# A minibinder on the helical face of a Paenibacillus pini hydrolase

The surface this binder covers on a hydrolase from Paenibacillus pini is built from helices and loops. The N-terminal helix offers a run of hydrophobic side chains flanked by charges, a second helix adds aromatic and aliphatic groups, and nearby loops mix polar residues with a methionine. The binder, 67 residues long, meets it mainly with strands. All structures and binding outcomes here are computed rather than measured.

Target sequence: METELIRTKVDVIFKEMLQAATPRPGVEQYLKSATAMNLKIGLASSSFYEWIEPYLIKFDLRHYFDAICTADVVSEVKPNPELYLLCAEKLGVDPADAIAFEDSINGSKAAFAAGMPCVIVPNEMTKHYTFLEYSLMIPSMTDMALADVITSISR

Starting binder sequence: MEIYLYRETDDYYHLFAHKDVEGLDLYAIAKFNKKTKELTVLKSSTNFSDIVGYDGFDGEPEKYPRI

Each variant is made from, and compared with, the best design so far. Substitutions are always in the binder.

## 1. Positions 19 and 39

With isoleucine in place of both Lys19 and Leu39, predicted affinity is about the same. On strand 2, Ile19 lies against the target's Phe14 and Trp51, as lysine's hydrocarbon stem does. On strand 4, Ile39 keeps the target's Lys9 and Ile13 but loses Val10. The starting design stays.

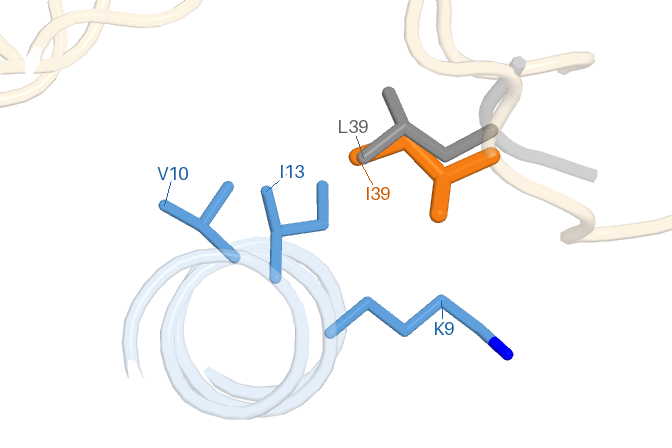
Isoleucine in place of Leu39 near the target's Lys9, Val10 and Ile13, with the old side chain gray, the new one orange and target residues blue. These views use one predicted model apiece and draw its polar contacts as dashes; some don't hold up in repeat predictions, and the text doesn't count them.

## 2. Positions 34 and 45

Arginine in place of Lys34 and tyrosine in place of Ser45 give a poorer predicted binder. The original residues, in a loop and on strand 4, only graze the target's Glu2 and Met17 respectively. The variant cannot be placed reliably on the target, so contacts offer no explanation.

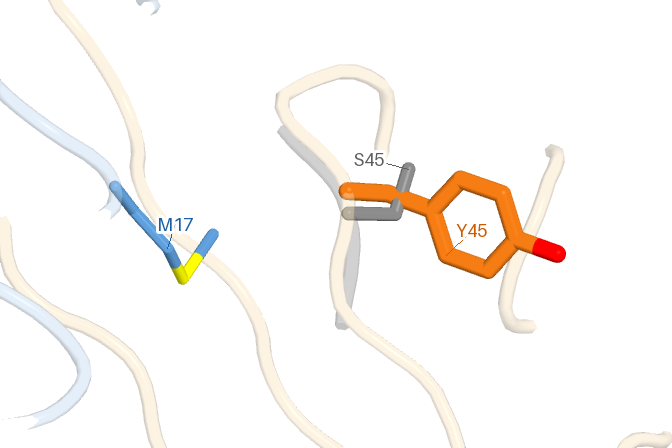
Tyrosine in place of Ser45, with the target's Met17.

## 3. Position 37

Proline in place of Lys37 leaves predicted binding essentially unchanged. The strand 4 lysine forms a salt bridge with the target's Glu2 and rests on Leu5, which proline merely brushes. The bridge therefore seems dispensable, but proline is not adopted.

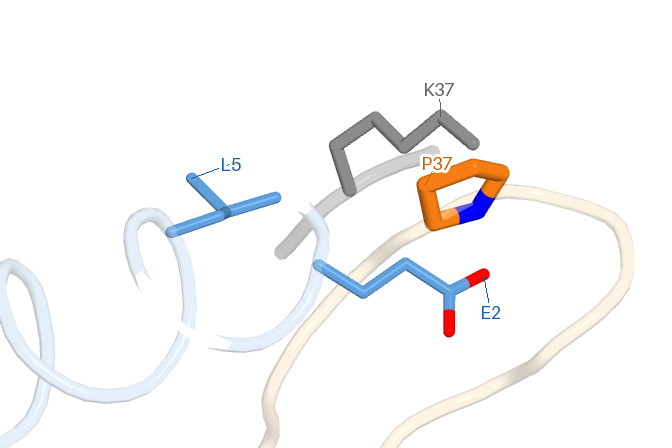
Proline in place of Lys37, with the target's Glu2 and Leu5.

## 4. Positions 13 and 19

A variant with phenylalanine in place of Tyr13 and arginine in place of Lys19 is expected to bind about as well. Phe13, on strand 2, gives up contact with the target's Met1. Arg19 still covers the target's Phe14 and Trp51 and adds a salt bridge to Asp11. With no net gain, neither is kept.

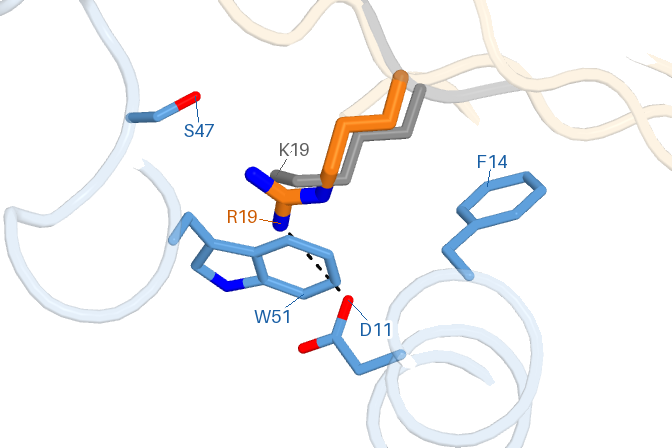
Arginine in place of Lys19, with the target's Asp11, Phe14, Ser47 and Trp51.

## 5. Positions 1 and 19

With glutamate in place of Met1 and alanine in place of Lys19, predicted affinity falls. The binder's terminal methionine lies on the target's Arg7, Val10 and Phe14, and Lys19 covers Phe14 and Trp51. Stripping hydrocarbon from this patch is a plausible cause, but the variant has no dependable modelled pose.

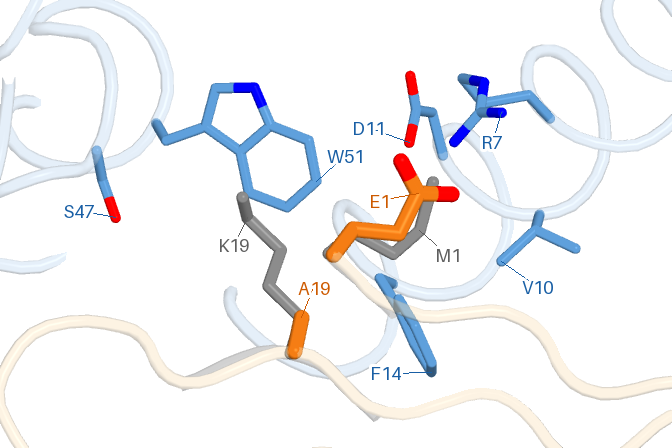
Glutamate and alanine in place of Met1 and Lys19, with the target's Arg7, Val10, Asp11, Phe14, Ser47 and Trp51.

## 6. Positions 25 and 67

Asparagine in place of Asp25 and aspartate in place of Ile67 make little difference to predicted affinity. On strand 3, Asn25 keeps a hydrogen bond to the target's Asn123 and removes a negative charge near Asp103. At the C terminus, Asp67 loses packing on the target's Met1 and Ile6, and its backbone hydrogen bond moves from Arg7 to Thr3. The effects may cancel, and neither substitution is retained.

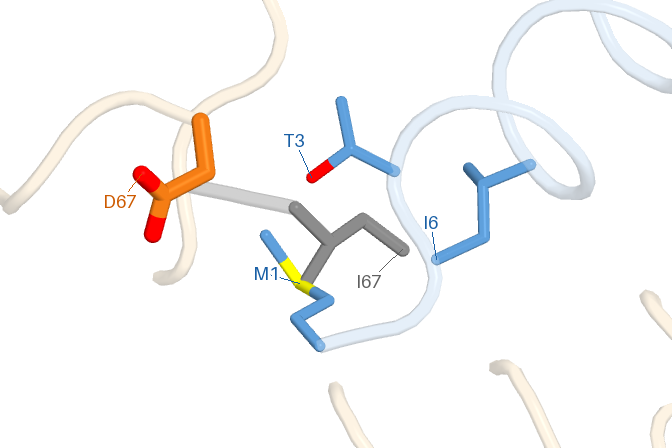
Aspartate in place of Ile67, with the target's Met1, Thr3 and Ile6.

## 7. Position 26

Asparagine in place of Leu26 is predicted to make the design bind more weakly. This strand 3 leucine sits on the target's Phe14 and Met17. No trustworthy pose emerges, but an amide there would probably shed water without finding hydrogen-bond partners.

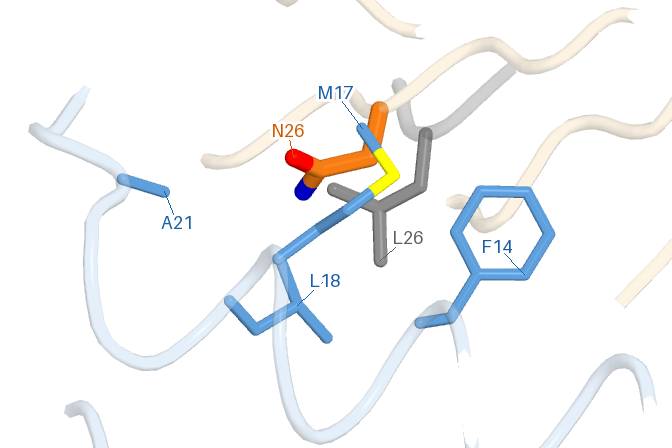
Asparagine in place of Leu26, with the target's Phe14, Met17, Leu18 and Ala21.

## 8. Position 22

Methionine in place of Glu22 yields a better predicted binder. From the loop between strands 2 and 3, glutamate hydrogen-bonds to the target's Ser45 but holds its charge beside Leu43 and Ile52. Methionine gives up that bond, keeps both hydrophobic neighbors and reaches the target's Tyr55, Leu56 and Phe65. A flexible, nonpolar chain appears to suit this pocket, and the variant becomes the best design so far.

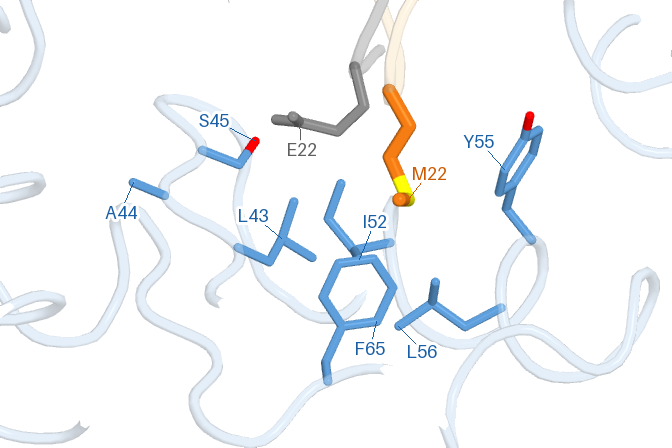
Methionine in place of Glu22, with the target's Leu43, Ala44, Ser45, Ile52, Tyr55, Leu56 and Phe65.

## 9. Positions 20 and 24

With serine in place of Asp20 and isoleucine in place of Leu24, predicted affinity rises sharply. Ser20, on strand 2, hardly touches the target but removes a carboxylate from beside its Asp103, probably easing repulsion. Ile24, on strand 3, keeps the target's Ala21 and Tyr55 and adds Leu18. Either could contribute, and both are carried forward.

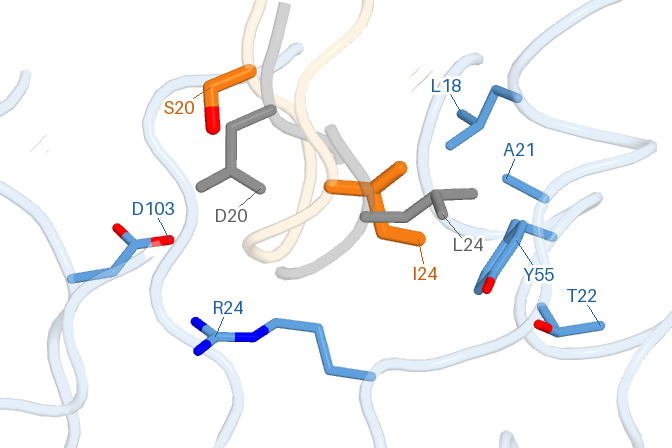
Isoleucine and serine in place of Leu24 and Asp20, with the target's Leu18, Ala21, Thr22, Arg24, Tyr55 and Asp103.

## 10. Position 20

Aspartate in place of Ser20 produces what is expected to be a weaker binder. The negative charge returns beside the target's Asp103. Because Ile24 is unchanged, this reversal shows that serine contributes in its own right, most likely by avoiding a like-charge pair. Ser20 stays.

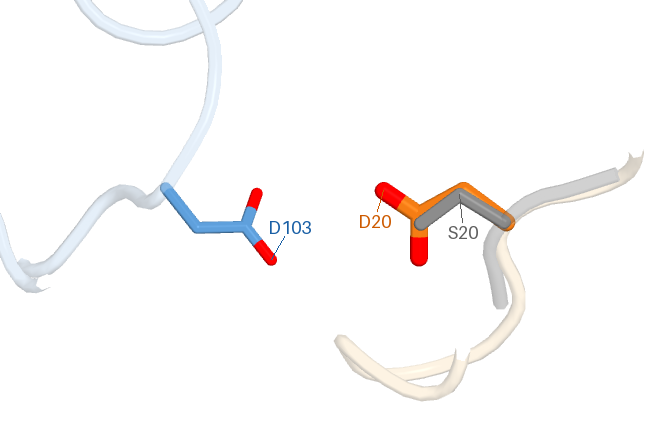
Aspartate in place of Ser20, with the target's Asp103.

## 11. Positions 18 and 25

The variant with tyrosine in place of His18 and glutamate in place of Asp25 is predicted to bind far more tightly. Tyr18, on strand 2, keeps histidine's contact with the target's Met125 and adds a hydrogen bond to Asn123. The longer Glu25 trades its own bond to Asn123 for one to the backbone of the target's Glu124, and no longer crowds Asp103. Elsewhere, binder Ser20 now hydrogen-bonds to Asp103, and binder Lys19 pairs with the target's Asp11. The two substitutions share the credit and enter the best design so far.

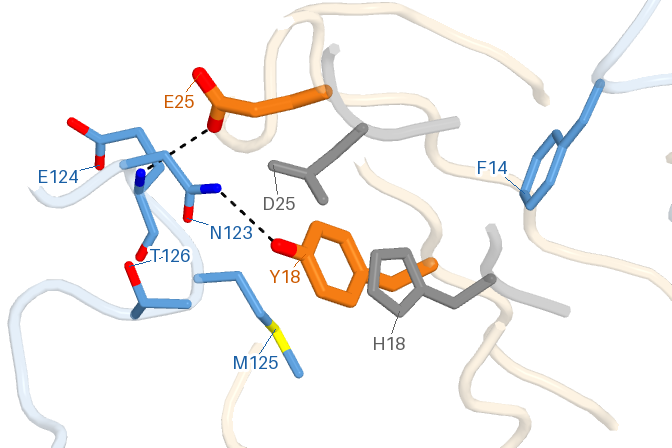
Tyrosine and glutamate in place of His18 and Asp25, with the target's Phe14, Asn123, Glu124, Met125 and Thr126.

## 12. Positions 18 and 32

Predicted affinity falls with arginine in place of Tyr18 and leucine in place of Phe32. Arg18 still touches the target's Met125 but lacks the hydrogen bond to Asn123, and binder Ser20 loses its bond to the target's Asp103. The smaller Leu32, on strand 3, keeps the target's Glu2 and Ile6 but misses Leu5. This variant alone cannot separate the effects.

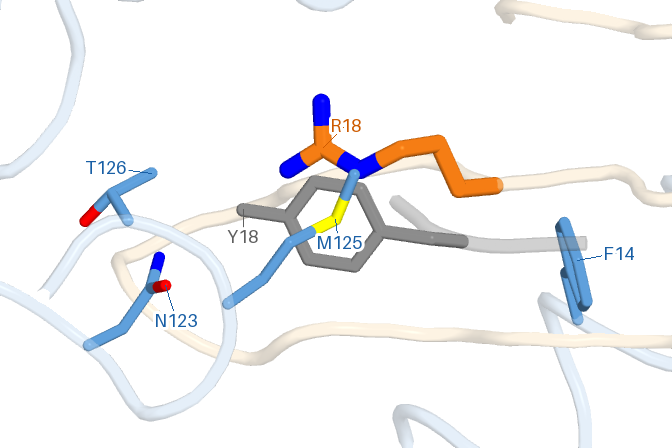
Arginine in place of Tyr18, with the target's Phe14, Asn123, Met125 and Thr126.

## 13. Positions 1 and 25

Phenylalanine in place of Met1 and arginine in place of Glu25 make a much poorer predicted binder. Phe1 preserves methionine's contacts. Arg25 gains a salt bridge with the target's Asp103 but forfeits the bond to the Glu124 backbone. The links from binder Tyr18 and Lys19 to the target's Asn123 and Asp11 also vanish, perhaps outweighing the new charge pair.

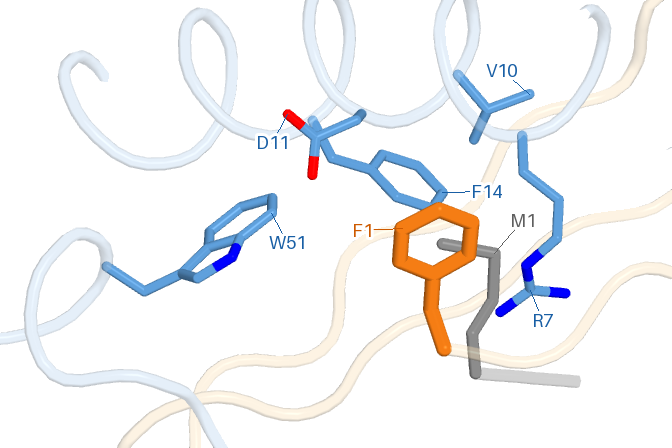
Phenylalanine in place of Met1, with the target's Arg7, Val10, Asp11, Phe14 and Trp51.

## 14. Positions 21 and 28

With isoleucine in place of Val21 and phenylalanine in place of Ala28, the design is expected to be a far weaker binder. On strand 2, Ile21 adds the target's Ser47 and Ile52 to valine's Leu18 and Trp51. On strand 3, alanine touches only the target's Phe14, whereas Phe28 also meets Val10, Ile13 and Met17. Yet binder Met1, Leu15 and Lys19 lose interactions with that same helix, suggesting that the added bulk displaces it.

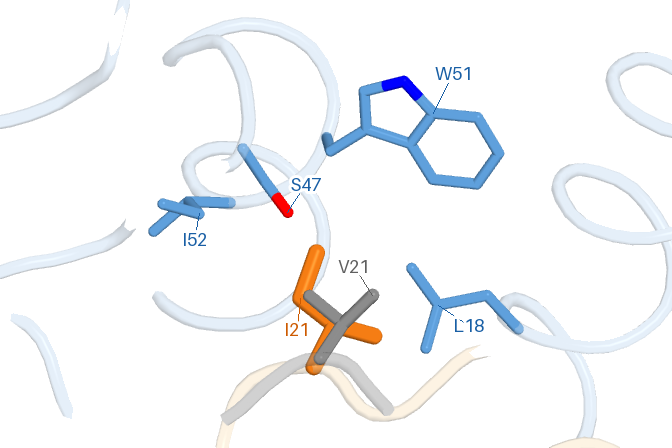
Isoleucine in place of Val21, with the target's Leu18, Ser47, Trp51 and Ile52.

## 15. Position 32

Leucine in place of Phe32, now alone, leaves predicted affinity roughly level. It retains the target's Ile6 while releasing Glu2 and Leu5. This tolerance points to Arg18 as the likelier cause of the decline in variant 12. Phe32 remains.

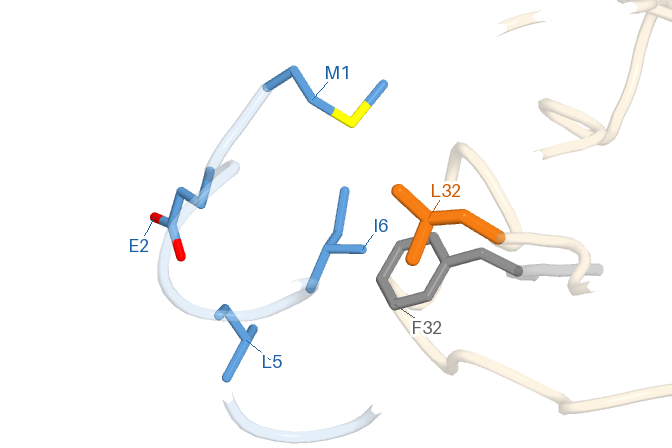
Leucine in place of Phe32, with the target's Met1, Glu2, Leu5 and Ile6.

## 16. Positions 18 and 28

Histidine in place of Tyr18 and phenylalanine in place of Ala28 cause predicted affinity to fall steeply. His18 lacks the hydrogen bond to the target's Asn123. Phe28 again spreads over the N-terminal helix, while binder Met1 loses its backbone bond to the target's Arg7 and binder Leu15 leaves Ile6. The repeated pattern implicates crowding by Phe28, although it is never tested alone.

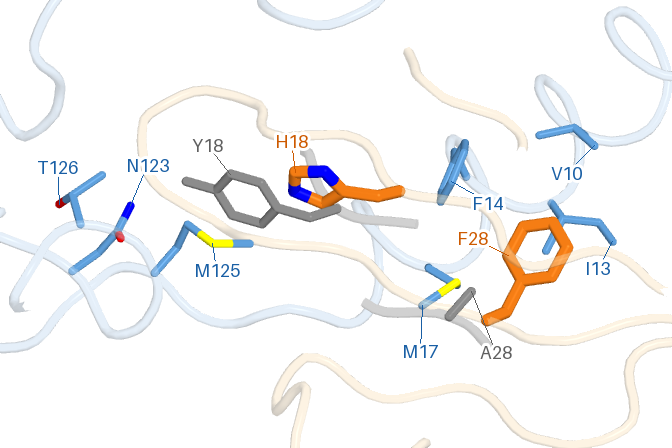
Phenylalanine and histidine in place of Ala28 and Tyr18, with the target's Val10, Ile13, Phe14, Met17, Asn123, Met125 and Thr126.

## 17. Positions 16 and 24

With tyrosine in place of Phe16 and asparagine in place of Ile24, the design is predicted to bind much more weakly. On strand 2, Tyr16 loses phenylalanine's hold on the target's Met125. Asn24 keeps the target's Leu18 but loses Tyr55, and binder Tyr18, Lys19 and Ser20 lose polar links. Both substitutions add polarity at hydrophobic contacts, which may unsettle the wider interface.

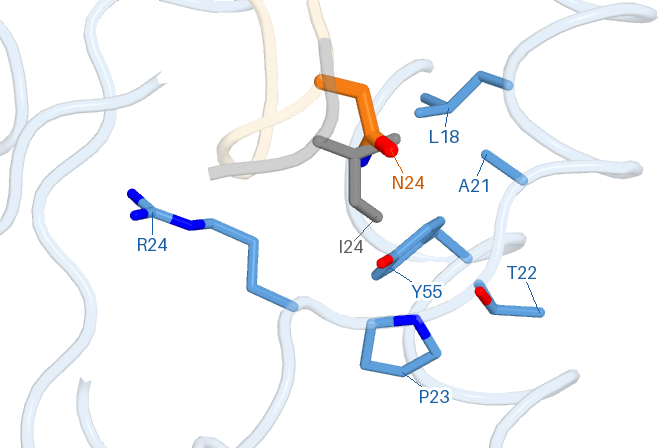
Asparagine in place of Ile24, with the target's Leu18, Ala21, Thr22, Pro23, Arg24 and Tyr55.

## 18. Positions 27 and 37

Leucine in place of Tyr27 and arginine in place of Lys37 give a poorer predicted binder. Leu27, on strand 3, abandons the target's Met125 and only skims Phe14 and Met17. Arg37 preserves the salt bridge to the target's Glu2, so the missing aromatic ring is the likelier cause.

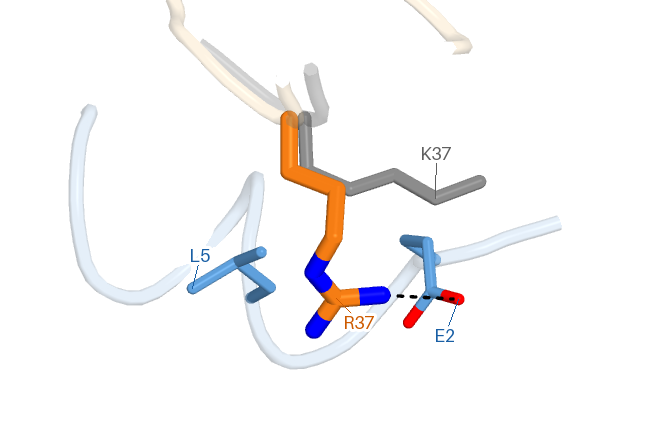
Arginine in place of Lys37, with the target's Glu2 and Leu5.

## What this target asks of a binder

The best design overall is variant 11, carrying Tyr18, Ser20, Met22, Ile24 and Glu25. It is predicted to bind far more tightly than the starting design, with a confidently modelled interface.

Final binder sequence: MEIYLYRETDDYYHLFAYKSVMGIELYAIAKFNKKTKELTVLKSSTNFSDIVGYDGFDGEPEKYPRI

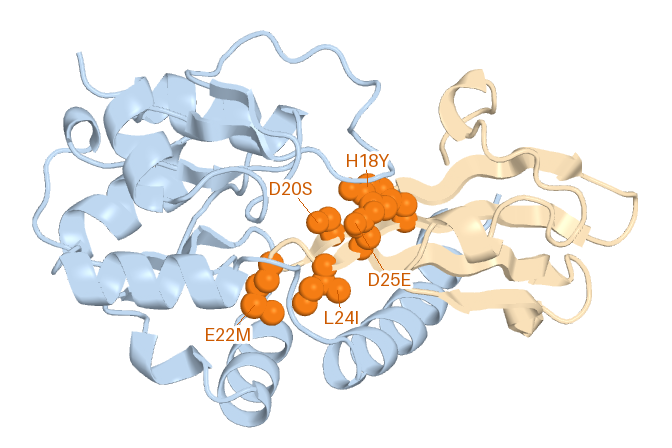
The final complex, with the target pale blue, the binder pale orange and side chains that differ from the start as orange spheres.

The predictions favor hydrophobic side chains along binder strands 2 and 3 and their connecting loop: methionine at 22 for the target's Leu43, Ile52, Tyr55 and Leu56, and aliphatic residues at 24 and 26 for its Leu18, Tyr55, Phe14 and Met17. Aromatic binder residues at 16, 18 and 27 gather around the target's Met125, while Met1 and Lys19 help cover its Phe14.

Near the target's polar loops, they favor a small neutral residue at binder position 20, and Tyr18 with Glu25 for hydrogen bonds to the target's Asn123 and Glu124 backbone. Binder positions 32 and 37 appear more forgiving.

They disfavor aspartate at 20, asparagine at 26 and, on evidence from paired substitutions, polarity at 24 and bulk at 28. Added packing or a new salt bridge seems to offer little when it disturbs interactions already in place.